# A minibinder against a DDE-type integrase/transposase/recombinase

The target was a DDE-type integrase/transposase/recombinase from Actinomycetes, or possibly one domain of it. Its binding site lay across several strands and the neighbouring loops and helices.

Target sequence: MPGVITIYDFTHCRGLPSWCAIAVMDVVSRCWLATVVSPEATSTQVEVVCTRALHVLGKAHLLDDEAFLAELRGGQVPDHDEFPVLLALSDNGPQMTSSATRVFMAGARIVQHFGRPRTPNDQA

Starting minibinder, 69 residues: SERIRRMIRAELIRYFAEEDRKGPPSMDSMERIRGRFMRRNAARMTEGDGEIFTDVFDELAQKLFAKYN

Here is the predicted structure of the unmutated complex.
């Protein structure tokens, strides 16, 4: 049974100078997994924050499974007991839907679900 | 450097404590902490400082959320 995470992109809500932020939380445990801040707002940030989240979950070793990665590069949808490992909920912003992010997510055994992100909680 | 890390941690500890007094942590409260820090510091930060910030922020946030689980 896959885990479920939510990926929050704060870059578009900021009005701050030059720095971008992404955060990841575990939906089931409601734990904070990871954030990243960077001058760049790209798929690289998504890859970094998701890699950090996988480390916190004890699943980073999946990124080095060469047999799985070779099967994926061959164009086949892998039929593995550990696929997907995570379901990721996010908005459909450009960095989340890019080709680079989709390739990364597949290799990390993350299936993306695009929907409206959780609205930030009301101030009170 | 370790000096920079200590400075970032001390500032963030204050902001985390202020938000904790207001109530349980949320994405909004984390966004306020990050925003406050970045408004004050971003103009003088290197990418290395951003990596240090990320490590310290994650540590404090993980602890705060765990407190309320």
């Amino acid at each position: 049974m896959p885990g479920v995470i939510t990926i929050y992109d704060f870059t578009h809500c900021r009005g701050l100078p030059s720095w971008c932020a992404i955060a990841v939380m575990d939906v089931v445990s409601r734990c904070w997994l990871a954030t990243v801040v960077s001058p760049e707002a790209t798929s690289t940030q998504v890859e970094v924050v998701c890699t950090r989240a996988l480390h916190v979950l004890g699943k980073a070793h999946l990124l080095d499974d060469e047999a799985f990665l070779a099967e994926l590069r061959g164009g086949q949808v892998p039929d593995h007991d550990e696929f997907p490992v995570l379901l990721a909920l996010s908005d459909n912003g450009p960095q989340m839907t890019s080709s680079a992010t989709r390739v990364f997510m597949a290799g990390a055994r993350i299936v993306q679900h695009f929907g409206r992100p959780r609205t930030p909680n009301d101030q009170a | 450097s370790e000096r920079i890390r200590r400075m970032i941690r001390a500032e963030l500890i204050r902001y985390f404590a202020e938000e904790d007094r207001k109530g349980p942590p949320s994405m909004d409260s984390m966004e306020r902490i990050r925003g406050r820090f970045m408004r004050r510091n971003a103009a003088r930060m290197t990418e290395g400082d951003g990596e240090i910030f990320t490590d310290v922020f994650d540590e404090l946030a993980q602890k705060l959320f765990a407190k309320y689980n």

All structures and outcomes here were computed rather than measured, and real binding may differ.

At the start, binder helix 2 rested against target Tyr8, Phe10, Trp19 and Trp32. Helix 3 followed the target strand from Trp32 to Val37 and formed salt bridges with target Arg52. Each candidate was made from the current lead, the best design up to that point, and its swaps were kept only if it took the lead.

## Helices 2 and 3 across the target's strands

Predicted binding after p.Ser26Phe and p.Arg32Leu deteriorated sharply. Neither binder Ser26, in a loop, nor Arg32, in helix 2, had touched the target consistently. The candidate could not be placed reliably, and the contacts did not explain why.

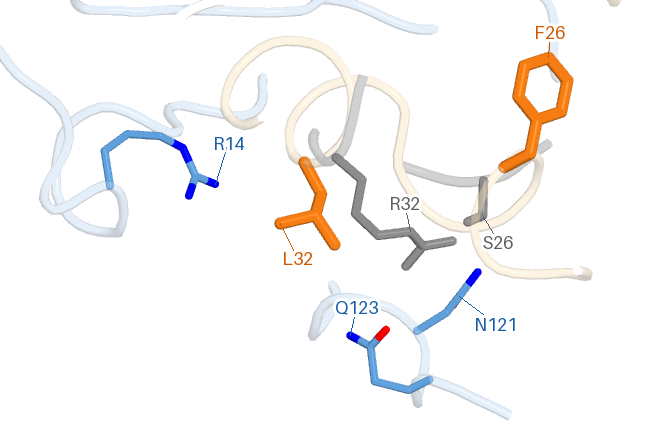
Swaps p.Ser26Phe and p.Arg32Leu are overlaid on the earlier pose, with old side chains gray, new ones orange, and target Arg14, Asn121 and Gln123 blue. Dashes in these pictures mark polar contacts in a single prediction; the discussion ignores those that don't recur across predictions.

Under p.Gly50Pro and p.Gln62Ser, both in helix 3, expected affinity fell steeply. Binder Gly50 had only grazed the target, whereas Gln62 had lain against target Trp32 and hydrogen-bonded to the Leu33 backbone. No dependable complex emerged. Proline may have distorted the helix, or serine may have been too short.

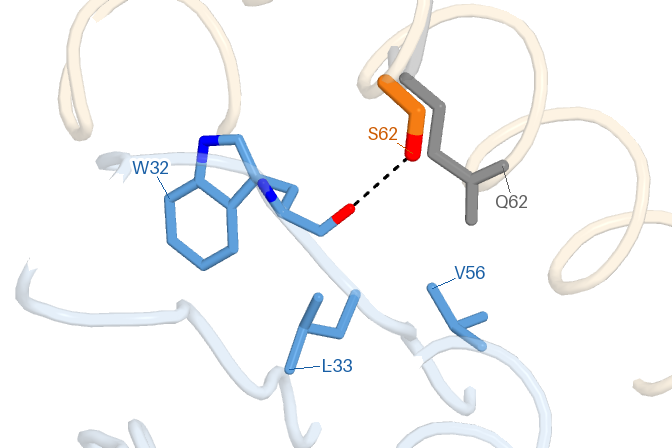
Swap p.Gln62Ser is shown with target Trp32, Leu33 and Val56.

Introduced together, p.Arg34Tyr, p.Thr54Asn and p.Asp58Glu greatly boosted modelled binding, and this candidate became the current lead. In helix 2, Tyr34 kept arginine's contact with target Ala21, added Phe10 and hydrogen-bonded to the Trp19 backbone. In helix 3, Asn54 lay against target Val36 and Val37, replacing threonine's Thr35 contact and Val37 backbone bond. Binder Glu58 preserved the salt bridge to target Arg52, while exchanging a hydrogen bond to Trp32 for one to Thr35. No single swap could be credited.

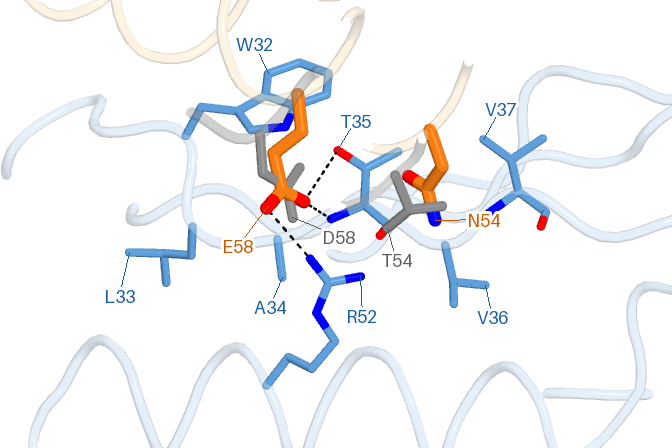
Swaps p.Asp58Glu and p.Thr54Asn appear beside target Trp32 through Val37 and Arg52.

Next came p.Arg39Tyr, p.Glu47His and p.Asn54Phe, giving a far looser predicted binder than the current lead. Its placement was uncertain. Of these binder positions, only Asn54 had made substantial contact, so a bulky ring beside target Val36 and Val37 was one plausible cause.

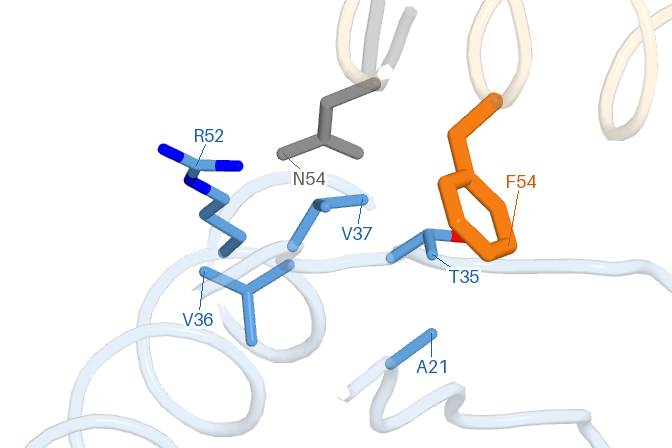
Swap p.Asn54Phe is drawn near target Thr35, Val36 and Val37.

The candidate with p.Tyr34Val and p.Glu58Met was computed to be a much weaker binder than the current lead. It had no trustworthy bound arrangement. Valine offered less surface than the tyrosine that had met target Phe10 and Ala21, and uncharged methionine could not reproduce the salt bridge to target Arg52.

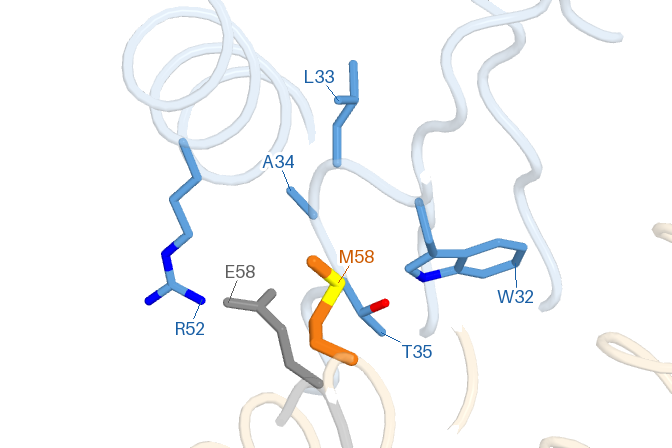
Swap p.Glu58Met is shown with target Trp32, Thr35 and Arg52.

Carrying p.Tyr34Ile alone, the binder was predicted to attach more firmly, and it took the lead. Binder Ile34 retained contact with target Phe10 but gave up Ala21 and the Trp19 backbone bond. Elsewhere, binder Met27 regained target Met25 and binder Glu47 regained target Pro39. A compact hydrophobic side chain may have let the helices settle better, with tyrosine's hydrogen bond apparently dispensable.

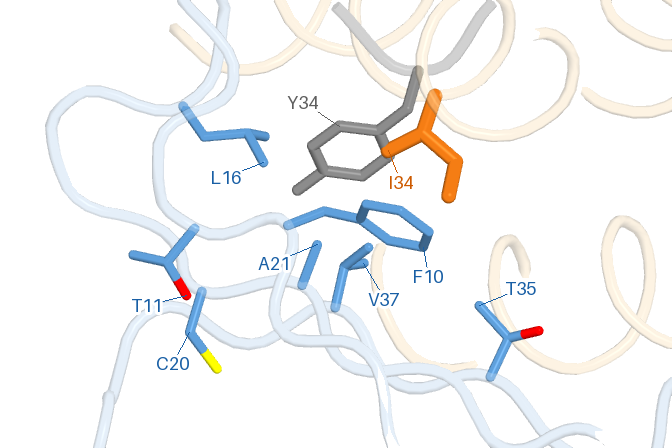
Swap p.Tyr34Ile appears among target Phe10, Leu16, Ala21 and Val37.

## The surface around target Trp32 and Arg52

After p.Arg39Asn and p.Ala61Leu, modelled binding worsened greatly, leaving no reliable complex. Binder Arg39 had merely brushed target Arg14 and Gly15, but Ala61 in helix 3 had sat directly against target Trp32. Leucine may have been too large for that space.

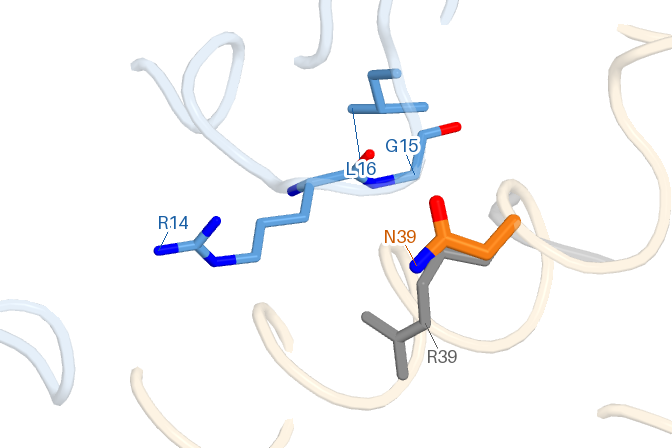
Swap p.Arg39Asn is overlaid on the earlier pose near target Arg14, Gly15 and Leu16.

With p.Met27Ile and p.Phe65Leu, predicted affinity went down. Binder Met27 in helix 2 and Phe65 in helix 3 had each touched both target Met25 and Trp32. Isoleucine lost Trp32 and leucine lost Met25, suggesting that this patch needed reach as well as hydrophobicity.

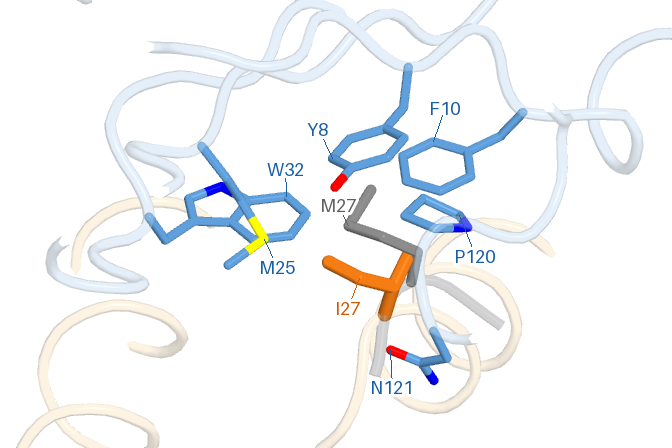
Swap p.Met27Ile is drawn with target Tyr8, Phe10, Met25 and Trp32.

Placed in the current lead, p.Arg39Leu, p.Asn54Ala and p.Glu58Trp severely impaired expected binding. Binder Asn54 and Glu58 had hydrogen-bonded to the target backbone at Val37 and Thr35, respectively, and Glu58 had paired with target Arg52. The candidate could not be positioned with confidence, perhaps because largely nonpolar side chains suited these polar partners poorly.

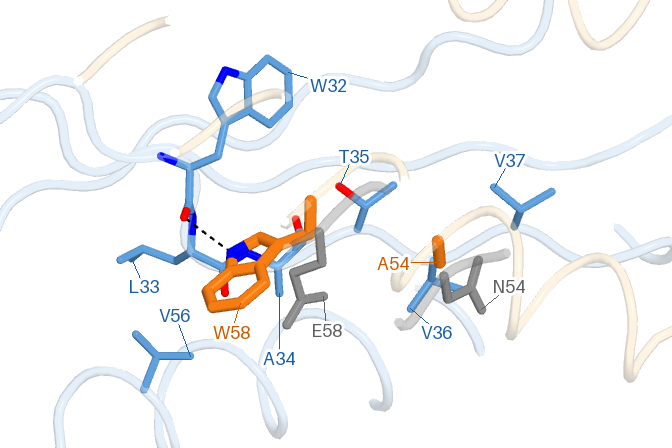
Swaps p.Glu58Trp and p.Asn54Ala appear along target Trp32 through Val37.

The single swap p.Glu58Ala produced a far looser binder in the prediction. Alanine only skimmed target Trp32 and Thr35, losing the Arg52 salt bridge, the Thr35 backbone bond and the packing against Leu33 and Ala34. This isolated the importance of binder position 58, though it did not separate charge from hydrogen bonding or packing.

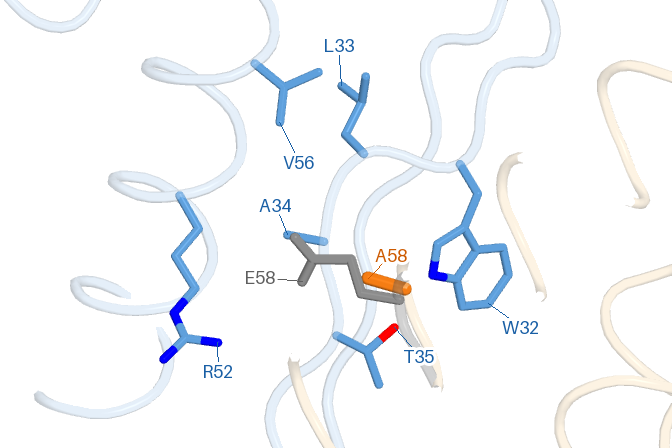
Swap p.Glu58Ala is shown with target Leu33, Ala34, Thr35 and Arg52.

Set against the current lead, the candidate with p.Arg39Val, p.Phe57Trp and p.Gln62Ser was a much weaker predicted binder. No credible placement was found. Binder Phe57 had fitted against target Trp32 and Thr35, where a larger ring may have caused crowding, while serine probably lacked glutamine's reach toward the same strand.

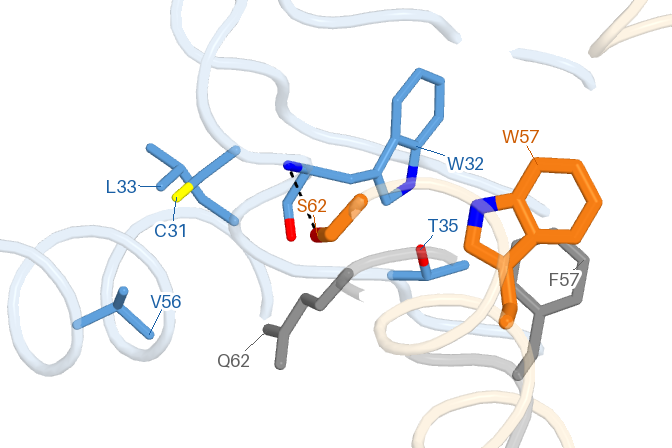
Swaps p.Phe57Trp and p.Gln62Ser are drawn beside target Trp32, Leu33 and Thr35.

Bearing p.Phe57Tyr and p.Ala61Pro, the binder was expected to hold far less firmly. Both original residues had leaned on target Trp32, and the new complex was unresolved. Proline, lacking a backbone amide hydrogen, may have disrupted helix 3, and tyrosine's hydroxyl may have been costly to bury.

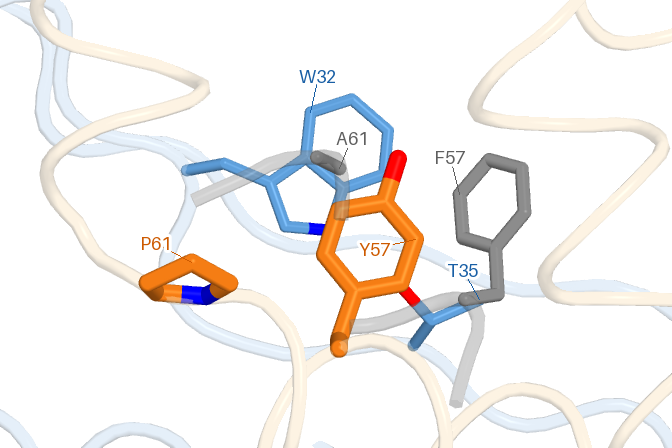
Swaps p.Phe57Tyr and p.Ala61Pro are overlaid on the earlier pose by target Trp32 and Thr35.

## Along helix 3 and the flanking loops

Computed binding after p.Arg39Asp and p.Gly50Tyr remained comparable, so neither swap was kept. Unlike glycine, binder Tyr50 spread across target Val37, Ser38 and Pro39, while binder Asp39 made no lasting contact. Binder Ile34 gained packing, but Met45 lost target Trp19 and binder Glu47 lost target Pro39. The gains and losses may have cancelled.

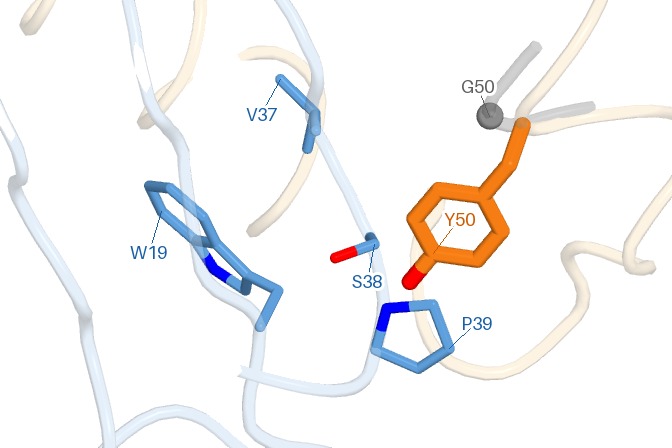
Swap p.Gly50Tyr appears with target Trp19, Val37, Ser38 and Pro39.

Under p.Glu58Asp and p.Gln62Met, predicted affinity went up, and both swaps were carried forward. Back at binder position 58, aspartate kept the target Arg52 salt bridge and Thr35 backbone bond while adding hydrogen bonds to the Trp32 and Thr35 side chains. Binder Met62 gave up glutamine's backbone bond but nestled against target Trp32, Leu33 and Val56. The shorter acid, the broader hydrophobic contact, or both could have helped.

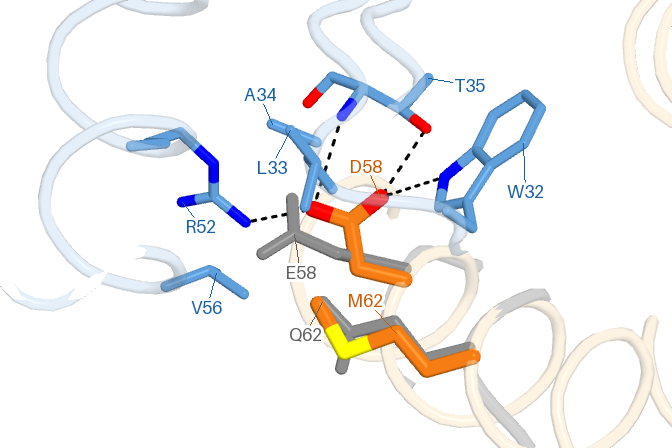
Swaps p.Glu58Asp and p.Gln62Met are shown with target Trp32, Leu33, Thr35, Arg52 and Val56.

Swapped into this new lead, p.Asp58Arg badly impaired modelled binding. No convincing complex remained. A long, positive side chain had replaced the acid paired with target Arg52, so charge repulsion and lost hydrogen bonds were likely causes.

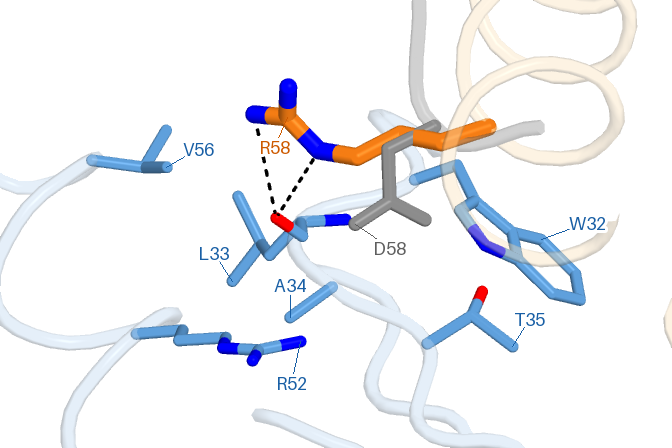
Swap p.Asp58Arg is drawn near target Trp32, Thr35 and Arg52.

The next candidate combined p.Ala43Ser, p.Phe53Tyr and p.Asn54Ser, and was predicted to bind more loosely than the current lead. Binder loop position 43 still had no stable contact. Tyr53 in helix 3 lost most of phenylalanine's contact with target Val37. Binder Ser54 kept the bond to the target Val37 backbone but lost packing against Thr35 and Val36. The binder also shifted, possibly because its grip on this strand had thinned.

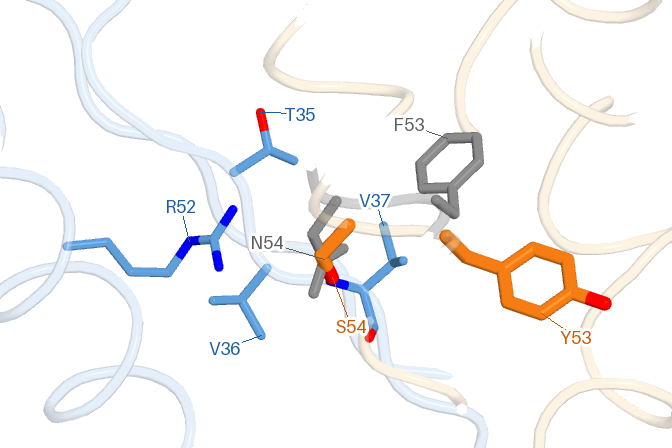
Swaps p.Asn54Ser and p.Phe53Tyr appear beside target Thr35, Val36 and Val37.

Compared with the current lead, the candidate with p.Ala43Ser, p.Phe57Thr and p.Phe65Tyr was a far weaker binder in the model. Binder Thr57 retained target Trp32 but lost Thr35. Binder Tyr65 left target Met25 and Trp32 for Cys31, Leu33, Val56 and Leu57. As the binder moved, its Met27 and Asp58 also lost their interactions with target Trp32, suggesting that one or both phenylalanines had helped to seat it.

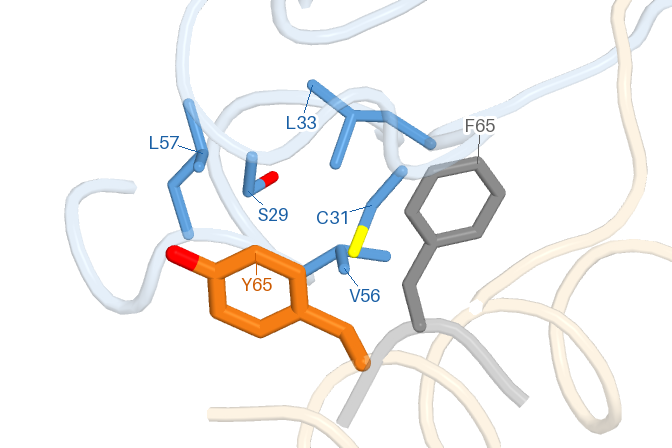
Swap p.Phe65Tyr is shown near target Cys31, Leu33, Val56 and Leu57, with the old binder overlaid on the new pose.

Carrying p.Phe65Ser and p.Asn69Gln, the binder was expected to attach less firmly. Its Ser65 touched target Cys31 and bonded to the Trp32 backbone, but no longer covered Met25 and Trp32. At the binder's tail, Gln69 kept the backbone bond to target Ser29, lost that to Arg30 and touched Cys31. The new contacts apparently did not repay those lost.

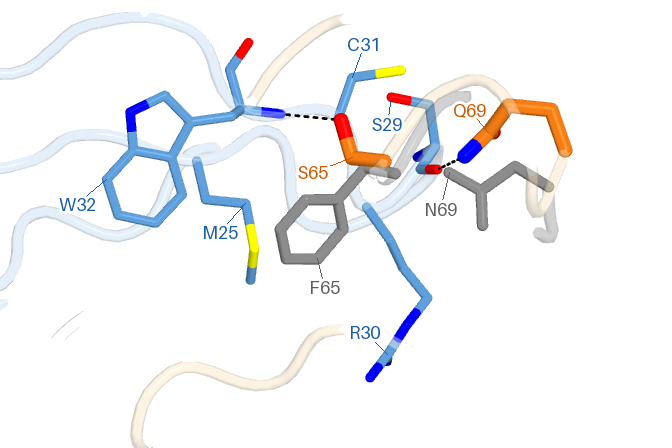
Swaps p.Phe65Ser and p.Asn69Gln are drawn with target Met25 and Ser29 through Trp32.

After p.Arg39Ala and p.Phe53Ile, predicted binding deteriorated greatly. Binder Arg39 had rested on target Gly15 in the current lead, whereas alanine scarcely reached target Arg14. Binder Ile53 still met target Val37, yet the binder shifted and its Met27 lost target Trp32. The local changes alone did not explain so large a drop.

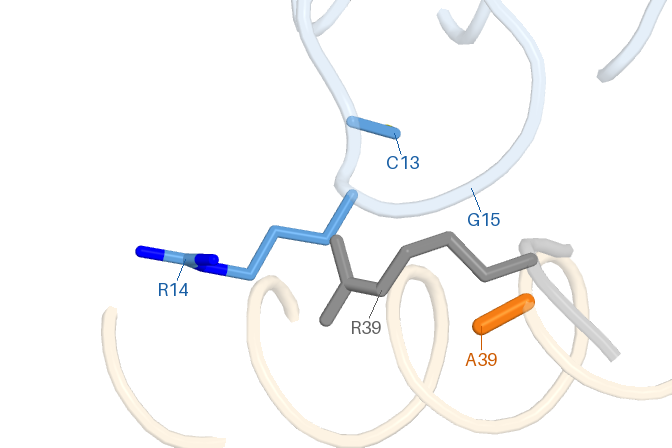
Swap p.Arg39Ala appears near target Cys13, Arg14 and Gly15.

## The whole interface

The best design overall was the candidate that introduced p.Glu58Asp and p.Gln62Met. It differed from the start by p.Arg34Ile, p.Thr54Asn and p.Gln62Met, and was predicted to bind far better, with a confidently modelled interface.

Final sequence: SERIRRMIRAELIRYFAEEDRKGPPSMDSMERIIGRFMRRNAARMTEGDGEIFNDVFDELAMKLFAKYN

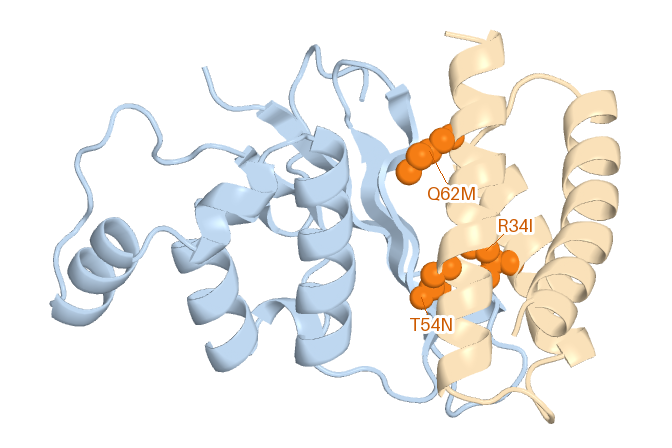
The final complex is shown with the target pale blue, the binder pale orange and side chains that differ from the start as orange spheres.

The predictions favored an acidic side chain at binder position 58, paired with target Arg52 and hydrogen-bonded to the neighbouring strand. Around target Trp32 they favored a hydrophobic enclosure, supplied by binder Met27, Met30, Phe57, a small Ala61, Met62 and Phe65. They preferred isoleucine over tyrosine at binder position 34, facing target Phe10, and retained binder Phe53 and Asn54 for packing and backbone bonding near target Val37.

The clearest changes to avoid were removing or reversing the charge at binder position 58. With less certainty, because the swaps came in combinations, the predictions also disfavored proline in helix 3, extra bulk at binder positions 54, 57 and 61, and shorter or more polar replacements for the hydrophobic side chains surrounding target Trp32.